The target is a HEPN domain-containing protein from Bacillaceae.

Target sequence: MVEDVKTYSERFNNLESRLYDLENHYVSQLYEKSVIDLNPKELDMCRGYRVLCHAEVESYLEDRALELLNHSRSNWFHHKKINTSLLSLFAHYKFLDNPVINGYEEVGEGNNNRKYMKLDEKIGKICADFKEEKIKMNHGLKQKNLINLLVPLGIDVFELDTAWLSTMDSFGSRRGETAHTSVQTQQPIDLTTEKSDLEIIKHGLKELDELIDNLLED

Starting nanobody, numbered sequentially along the chain: QVQLVETGGGLVQPGGSLRLSCTASGFTFSDYYMNWVRQAPGKGLEWLSRISGTRLVKKYADSVKGRFTISRDNAKNTLYLQMNSLQPDDTAVYFCARQLRPRKPDDLSGLSWGQGTQVTVSS

Predicted structure:
């Protein structure tokens, strides 16, 4: 049955729909088979399923982080409003401000090479740097990736479920093995474990989705 | 069929306490935001509090913050409101309400309602 519950973000509902489609397209017919009974094509479908599910979850994280960043930037530039996420970003980025020595001359013309920046310019640079350095450069969904993407935006990743964080780490590791090693050296994928882990992942992502939506209400 | 049944109302003296319960059936309780809303005699609806499906997000109206505590037991499909330091102005019919996804803290759109329970604060 197609999911019709709308309690989570549109982006989360899209993720759930994508994960459902991937399961049906790649592996739903394989659950009743023993691993030793899978032919080479079926083994490759399990590997494709893992890699594609990982890509969908990673894209969700990056997209929601970007949405929160853009919302926070818009609050400042359109309404002069600082929300929790923008405050967290400003606190995360330590500016080395030097006093303006001679009006609007560049600070450090002698020894310190920092330019005076107005507040709007600082906020714009913080947002641009976070987007380029943390969101666009993100590769993965492990705990380290979650910290880099979400803690600067005001989400305390360490208050999230420990079992979920551990499952995200192992999921990222298994995807790395599948995507970056020869099929000749890979162990066959246990679909029962994969499905169980994805359910744990989705549940923790519901918690995260609620936290992001709460910050978006600022 | 969605059902929300509020209980625990009654008559209480000023300064007293009451605990309201709301039993839910006909839907996956843990997937939904739940709210408490009240309607005083001759007044409109006043949103009081919201709790997320995972319980991680709780919100309160300024009028009840510090006095009222929202909670839920997802295993029992039950929403609670602990009301302390009740005053005559708290006299109202109290409703629990299921909500799909709020757009802002006091968003009343998309609610499904229970029948309500009367709370009367009078000396």
């Amino acid at each position: 049955m197609v999911e019709d519950v709308k309690t989570y973000s549109e982006r989360f509902n899209n993720l759930e729909s994508r994960l459902y489609d991937l399961e049906n397209h790649y592996v739903s017919q394989l659950y009743e088979k023993s691993v030793i009974d899978l032919n080479p094509k079926e083994l490759d479908m399990c590997r494709g399923y893992r890699v594609l599910c990982h890509a969908e979850v990673e894209s969700y994280l990056e997209d929601r982080a970007l949405e929160l960043l853009n919302h926070s930037r818009s609050n400042w530039f359109h309404h002069k409003k600082i929300n929790t996420s923008l405050l967290s970003l400003f606190a995360h980025y330590k500016f080395l401000d030097n006093p303006v020595i001679n009006g609007y001359e560049e600070v450090g013309e002698g020894n310190n090479n920092r330019k005076y920046m107005k507040l709007d310019e600082k906020i714009g640079k913080i947002c641009a740097d976070f987007k380029e350095e943390k969101i666009k450069m993100n590769h993965g969904l492990k705990q380290k990736n979650l910290i880099n993407l979400l803690v600067p935006l005001g989400i305390d990743v360490f208050e999230l479920d420990t079992a979920w964080l551990s499952t995200m780490d192992s999921f990222g590791s298994r995807r790395g093995e599948t995507a970056h090693t020869s099929v000749q050296t890979q162990q066959p994928i246990d679909l029962t474990t994969e499905k169980s882990d994805l359910e744990i992942i989705k549940h923790g992502l519901k918690e995260l989705d609620e936290l992001i939506d709460n910050l978006l209400e600022d | 069929q969605v059902q929300l049944v509020e209980t625990g109302g009654g008559l209480v003296q000023p300064g007293g306490s009451l605990r309201l319960s709301c039993t839910a059936s006909g839907f996956t309780f843990s997937d939904y935001y739940m709210n408490w809303v009240r309607q005083a005699p001759g007044k409109g609806l006043e949103w009081l509090s919201r709790i997320s499906g995972t319980r991680l997000v709780k919100k309160y109206a300024d009028s009840v913050k510090g006095r009222f505590t929202i909670s839920r037991d997802n295993a029992k499909n039950t929403l609670y409101l602990q009301m302390n330091s009740l005053q005559p102005d708290d006299t109202a019919v109290y409703f629990c309400a299921r909500q799909l996804r709020p757009r802002k803290p006091d968003d009343l759109s998309g609610l499904s309602w229970g029948q309500g329970t009367q709370v009367t604060v009078s000396s």

All structures and binding outcomes here come from computed models of the complex, not from measurements.

## Variant 1: Y33T

Y33T in CDR1 is predicted to bind worse than the start. Y33 only grazes the target's E210, yet with threonine the model cannot place the nanobody reliably. That slight contact hardly explains the loss, though the ring may help support the loop.

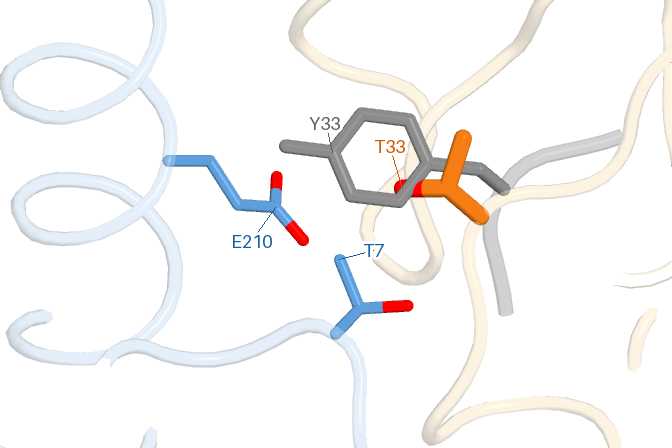
Y33T near target T7 and E210, with the old side chain gray, the new one orange and target residues blue. The close-ups each come from a single predicted structure, whose polar contacts are dashed; the text follows the consensus of the predictions, so the two can differ.

## Variant 2: V57A

V57A in CDR2 is also computed to be unfavorable. Valine rests against the target's helical residues E210 and N214, while the alanine variant has no dependable binding geometry. A lone methyl group probably leaves too much of this space empty.

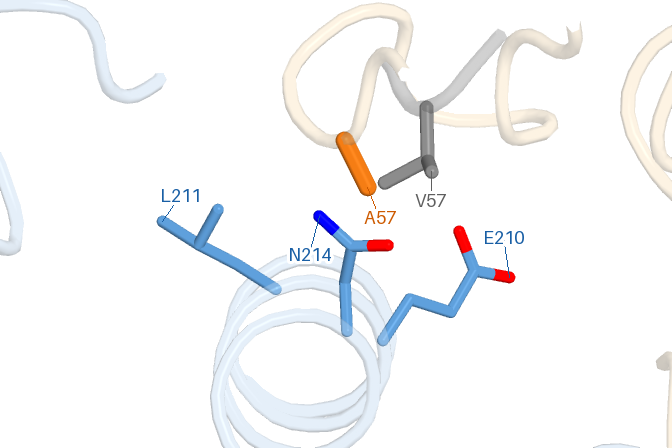
V57A with target E210, L211 and N214.

## Variant 3: P102Y

P102Y in CDR3 is predicted to bind far better and becomes the working design. Proline scarcely reaches target E217. Tyrosine lies against target D213 and E217, hydrogen bonding to the backbone of the first and the side chain of the second. Its reach and polar tip seem to suit this acidic stretch of helix.

Other contacts shift too. Binder D31 gains packing and a salt bridge with target K6, and now pairs backbone to backbone with T7. Binder R101 loses its contact with target Y8 and its salt bridge to D213. Some of the benefit may therefore come from reseating the loops.

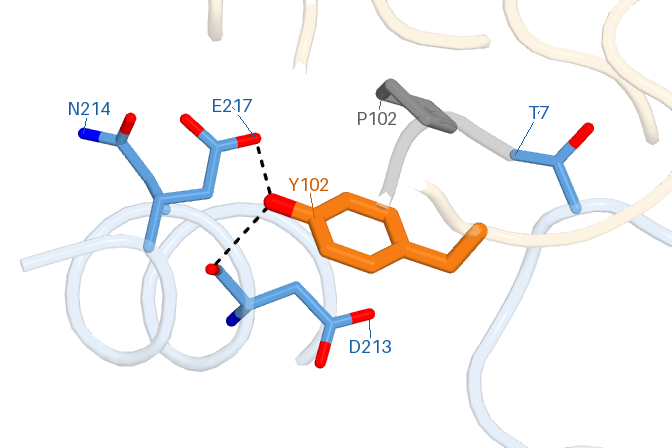
P102Y with target T7, D213, N214 and E217.

## Variant 4: S52N

By the model, S52N in CDR2 is much less likely to bind than the working design. Serine sits against target E210 and hydrogen bonds to it, but asparagine yields no convincing complex. An amide can also donate hydrogen bonds, so its length or geometry is the likelier problem.

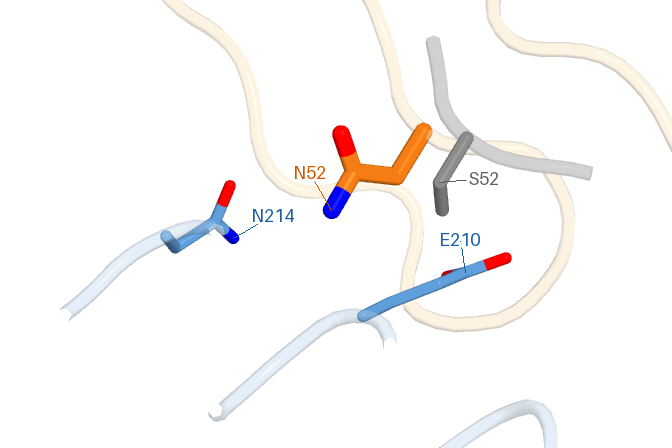
S52N beside target E210 and N214.

## Variant 5: Y102R

Y102R is about level with the working design by the score. Arginine trades tyrosine's contacts for a salt bridge to target D213 and packing against T7 and S9, while approaching the target's positively charged R64. Binder G53 adds a backbone hydrogen bond to target Y8, and binder R98 a salt bridge to target D4. These gains plausibly balance the lost contacts and charge repulsion. Tyrosine stays.

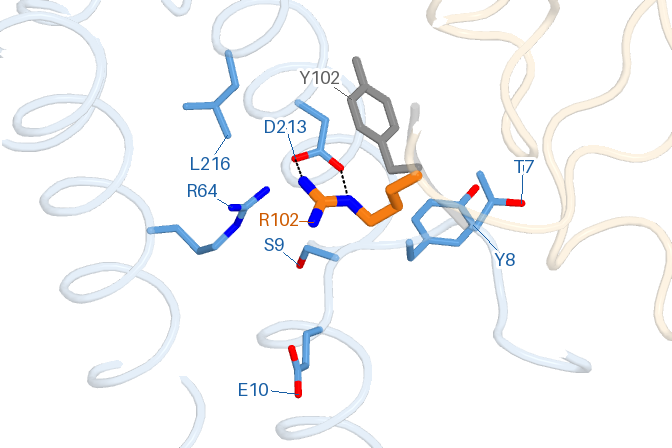
Y102R among target T7, S9, R64 and D213.

## Variant 6: D31Y

D31Y in CDR1 is computed to be strongly unfavorable. Tyrosine preserves the packing against target K6 and the backbone pairing with T7, but cannot replace aspartate's salt bridges to target K6 and K206. This suggests that negative charge is what counts between the two lysines.

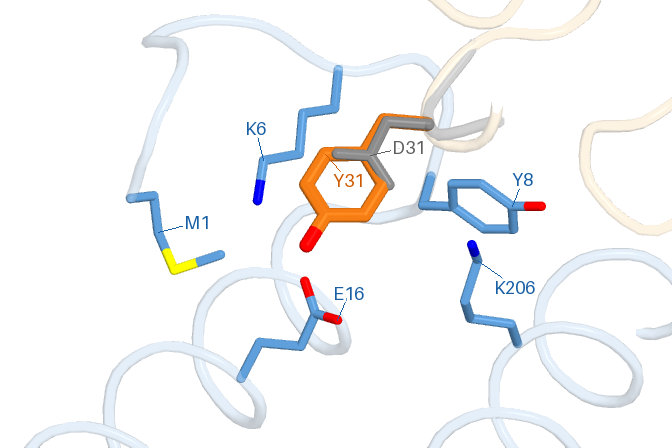
D31Y with target K6, Y8 and K206.

## Variant 7: Y33F

Y33F is predicted to bind far worse. In the working design, Y33 now lies against target T7, Y8 and E210, with a hydrogen bond from its backbone to T7. Phenylalanine keeps all of these, although binder P105 loses contact with target E217. The hydroxyl appears to matter, but the local contacts do not show why.

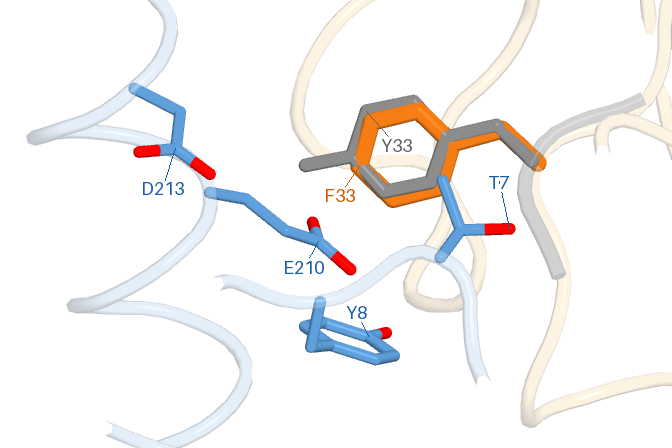
Y33F with target T7, Y8, E210 and D213.

## Variant 8: Y33P

Y33P is far inferior by the score, and no reliable arrangement of the complex emerges. Proline removes the aromatic ring that meets target T7, Y8 and E210. It also restricts the backbone and lacks an amide hydrogen, which could disrupt the bond to T7.

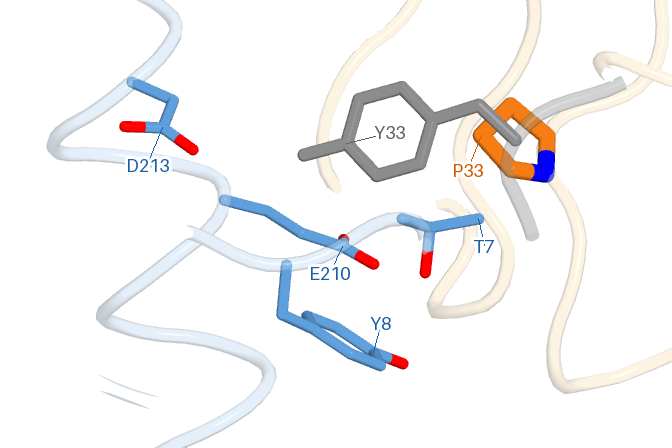
Y33P near target T7, Y8, E210 and D213.

## Variant 9: Y32I

Y32I in CDR1 makes binding less likely, by the model. Tyrosine leans on target V5 and K6, whereas isoleucine only brushes V5 and T7. Binder D31 loses its K6 salt bridge and T7 backbone pairing, and binder Y102 its bond to the D213 backbone. A new contact between binder V57 and target L211 does not compensate. The ring may help hold CDR1 against the target's N-terminal loop.

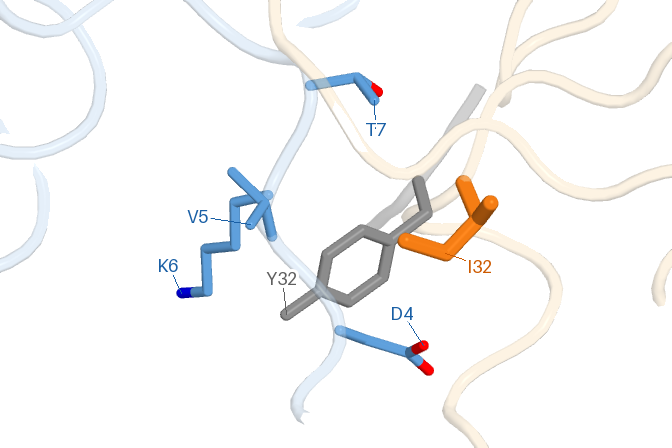
Y32I alongside target D4, V5, K6 and T7.

## Variant 10: L56A

L56A in CDR2 is predicted to bind better and joins P102Y in the working design. Leucine touches target E207 and L211, while alanine retains only E207. Losing a contact does not itself explain a gain. Possibly the smaller side chain lets CDR2 settle more comfortably against the helix.

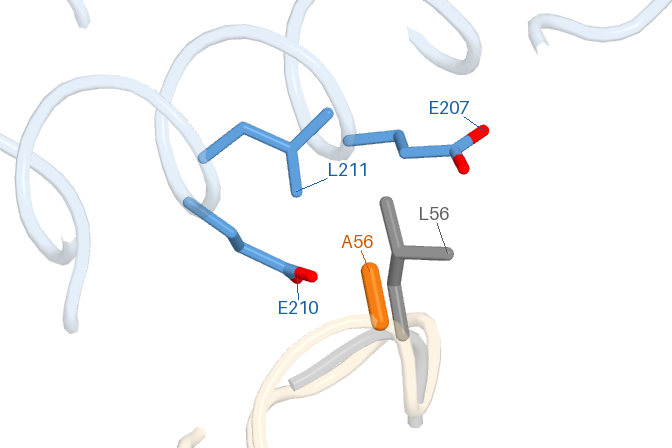
L56A with target E207, E210 and L211.

## Variant 11: V57I

V57I is inferior to the new working design by the score. Isoleucine keeps the contacts with target E210 and N214 and adds L211, but binder Y32 loses a hydrogen bond to the backbone of target V5. The extra bulk may nudge the whole nanobody. With alanine also unfavorable, valine looks like the best-fitting size of the three.

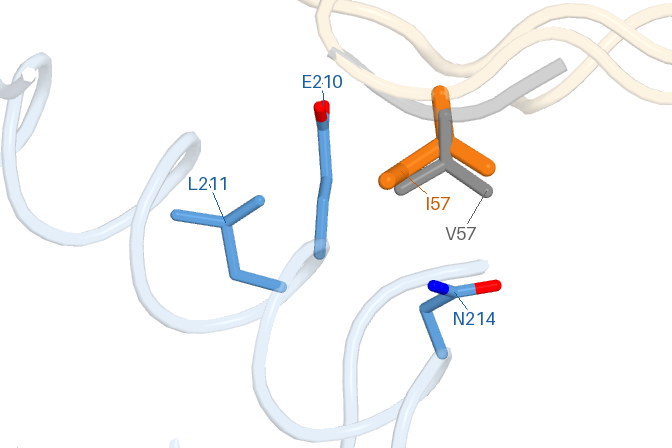
V57I beside target E210, L211 and N214.

## Variant 12: Y32K

With Y32K, the nanobody is predicted to bind much worse. Tyrosine hydrogen bonds to the backbone of target V5 and rests on K6, while lysine makes only glancing contact with T7. Binder D31 loses its packing and salt bridge with K6, and binder S30 its backbone bond to target K206. New contacts from binder D31 to target T7 and binder A56 to target L211 fall short of offsetting this. As with isoleucine, losing the ring is a likely cause, and a positive charge near K6 may add to the cost.

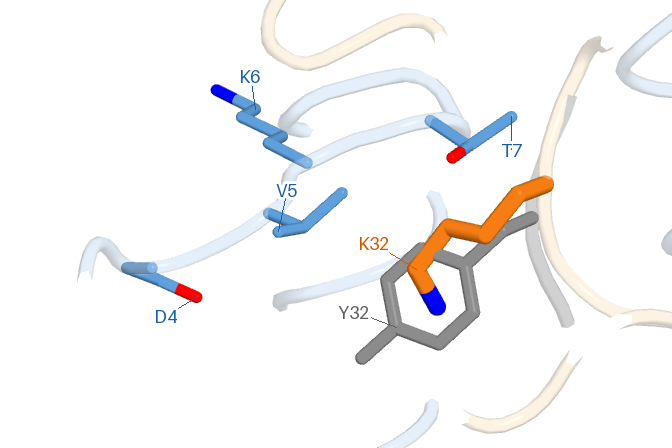
Y32K with target D4, V5, K6 and T7.

## Variant 13: R50Y

R50Y in CDR2 is computed to be unfavorable. Arginine's salt bridge to target E217 becomes a hydrogen bond from tyrosine, and binder Y32 again loses its bond to target V5. A neutral donor seems a poorer partner for this glutamate than a positive charge.

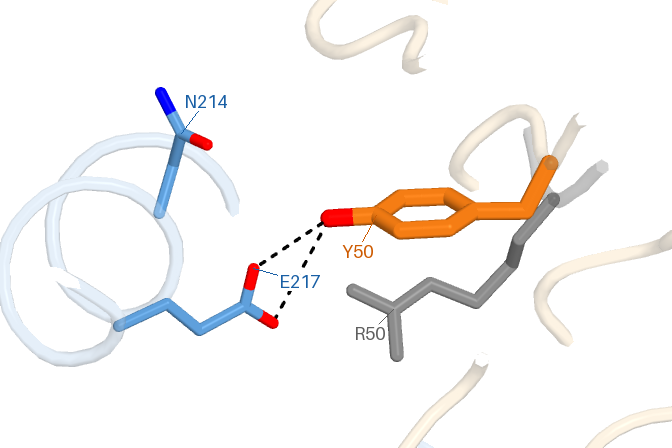
R50Y near target N214 and E217.

## Variant 14: T54Y

The model makes T54Y in CDR2 far less likely to bind. Threonine nestles against target K206, E207 and E210, and hydrogen bonds to E210 through both backbone and side chain. With tyrosine, the nanobody's placement becomes uncertain. The ring is probably too large, and its hydroxyl too far out to substitute for threonine's.

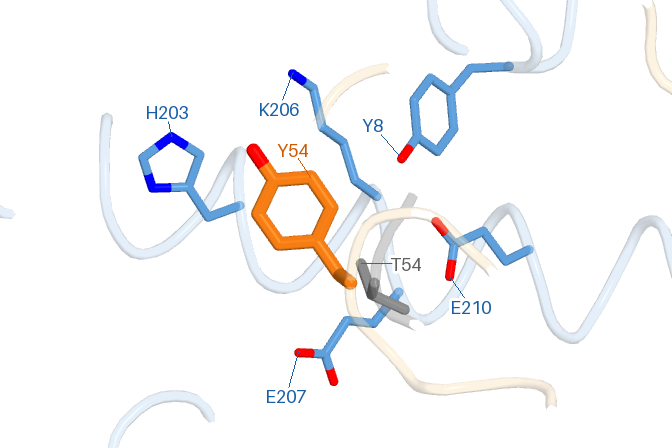
T54Y among target K206, E207 and E210.

## Variant 15: Q99T

Q99T in CDR3 is greatly inferior by the score. Q99 lies against target T7 and bonds to it through its backbone, while threonine has no persistent target contact. Binder Y32 and D31 pick up contacts with T7, and A56 with target L211, but D31 lets go of target K6 and S30 loses its bond to target K206. Glutamine's length may help keep the target loop aligned with CDR1.

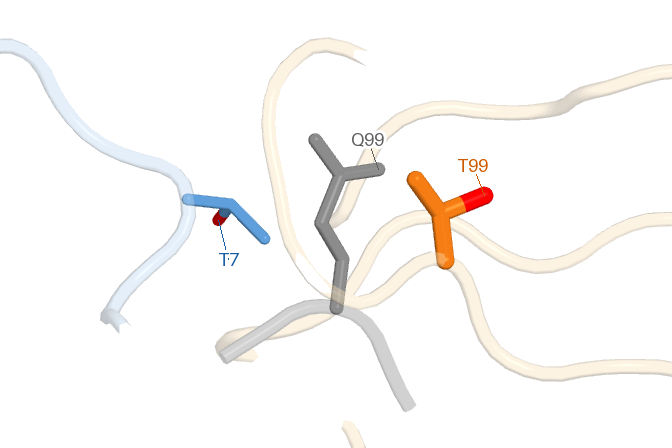
Q99T beside target T7.

## Variant 16: S52T

S52T is computed to be favorable and is kept. Threonine has the same packing and hydrogen bond with target E210 as serine, while binder S30 loses its backbone bond to target K206. These contacts do not account for the improvement. Unlike asparagine, threonine keeps a hydroxyl at serine's reach, and its methyl group may steady it.

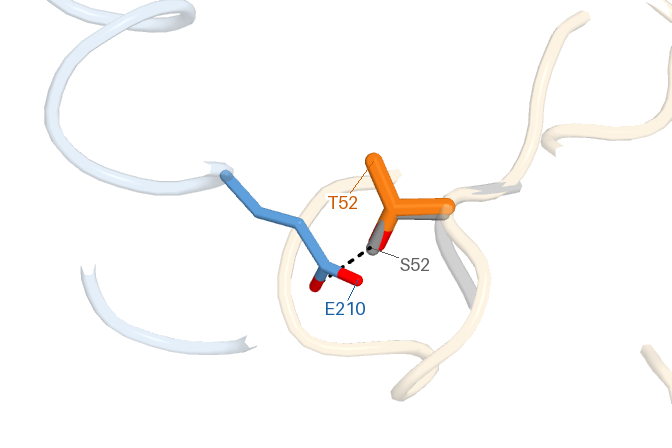
S52T beside target E210.

## The final design and what the target favors

The best design of the series is S52T+L56A+P102Y. It is predicted to bind far better than the start, with a confidently modelled interface.

Final sequence: QVQLVETGGGLVQPGGSLRLSCTASGFTFSDYYMNWVRQAPGKGLEWLSRITGTRAVKKYADSVKGRFTISRDNAKNTLYLQMNSLQPDDTAVYFCARQLRYRKPDDLSGLSWGQGTQVTVSS

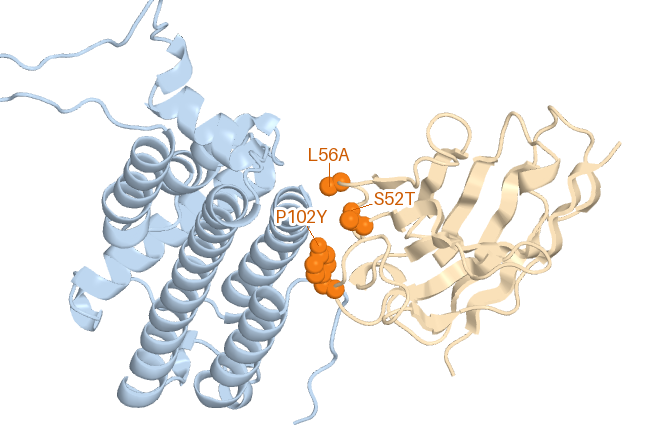
The whole final complex, with the target pale blue, the binder pale orange and side chains that differ from the start as orange spheres.

The predictions favor a binder that holds both the target's V5 to Y8 loop and its largely acidic helical surface from K206 to E217. On the loop side, they favor binder D31 between the target's two lysines, tyrosines at 32 and 33, and glutamine at 99.

Around target E210, they favor compact binder residues: threonines at 52 and 54 as hydrogen bond donors, the backbone of G53, alanine at 56 and valine at 57. Target E217 is met by the positive charges of binder R50 and K59 and by packing from P105. Binder position 102 does well with a long side chain that reaches target D213, with tyrosine and arginine about equal.

The models argue against removing the charges at binder positions 31 and 50, replacing the CDR1 tyrosines, or shortening Q99. In CDR2, they disfavor an amide at 52, a bulky ring at 54, and either shrinking or enlarging V57.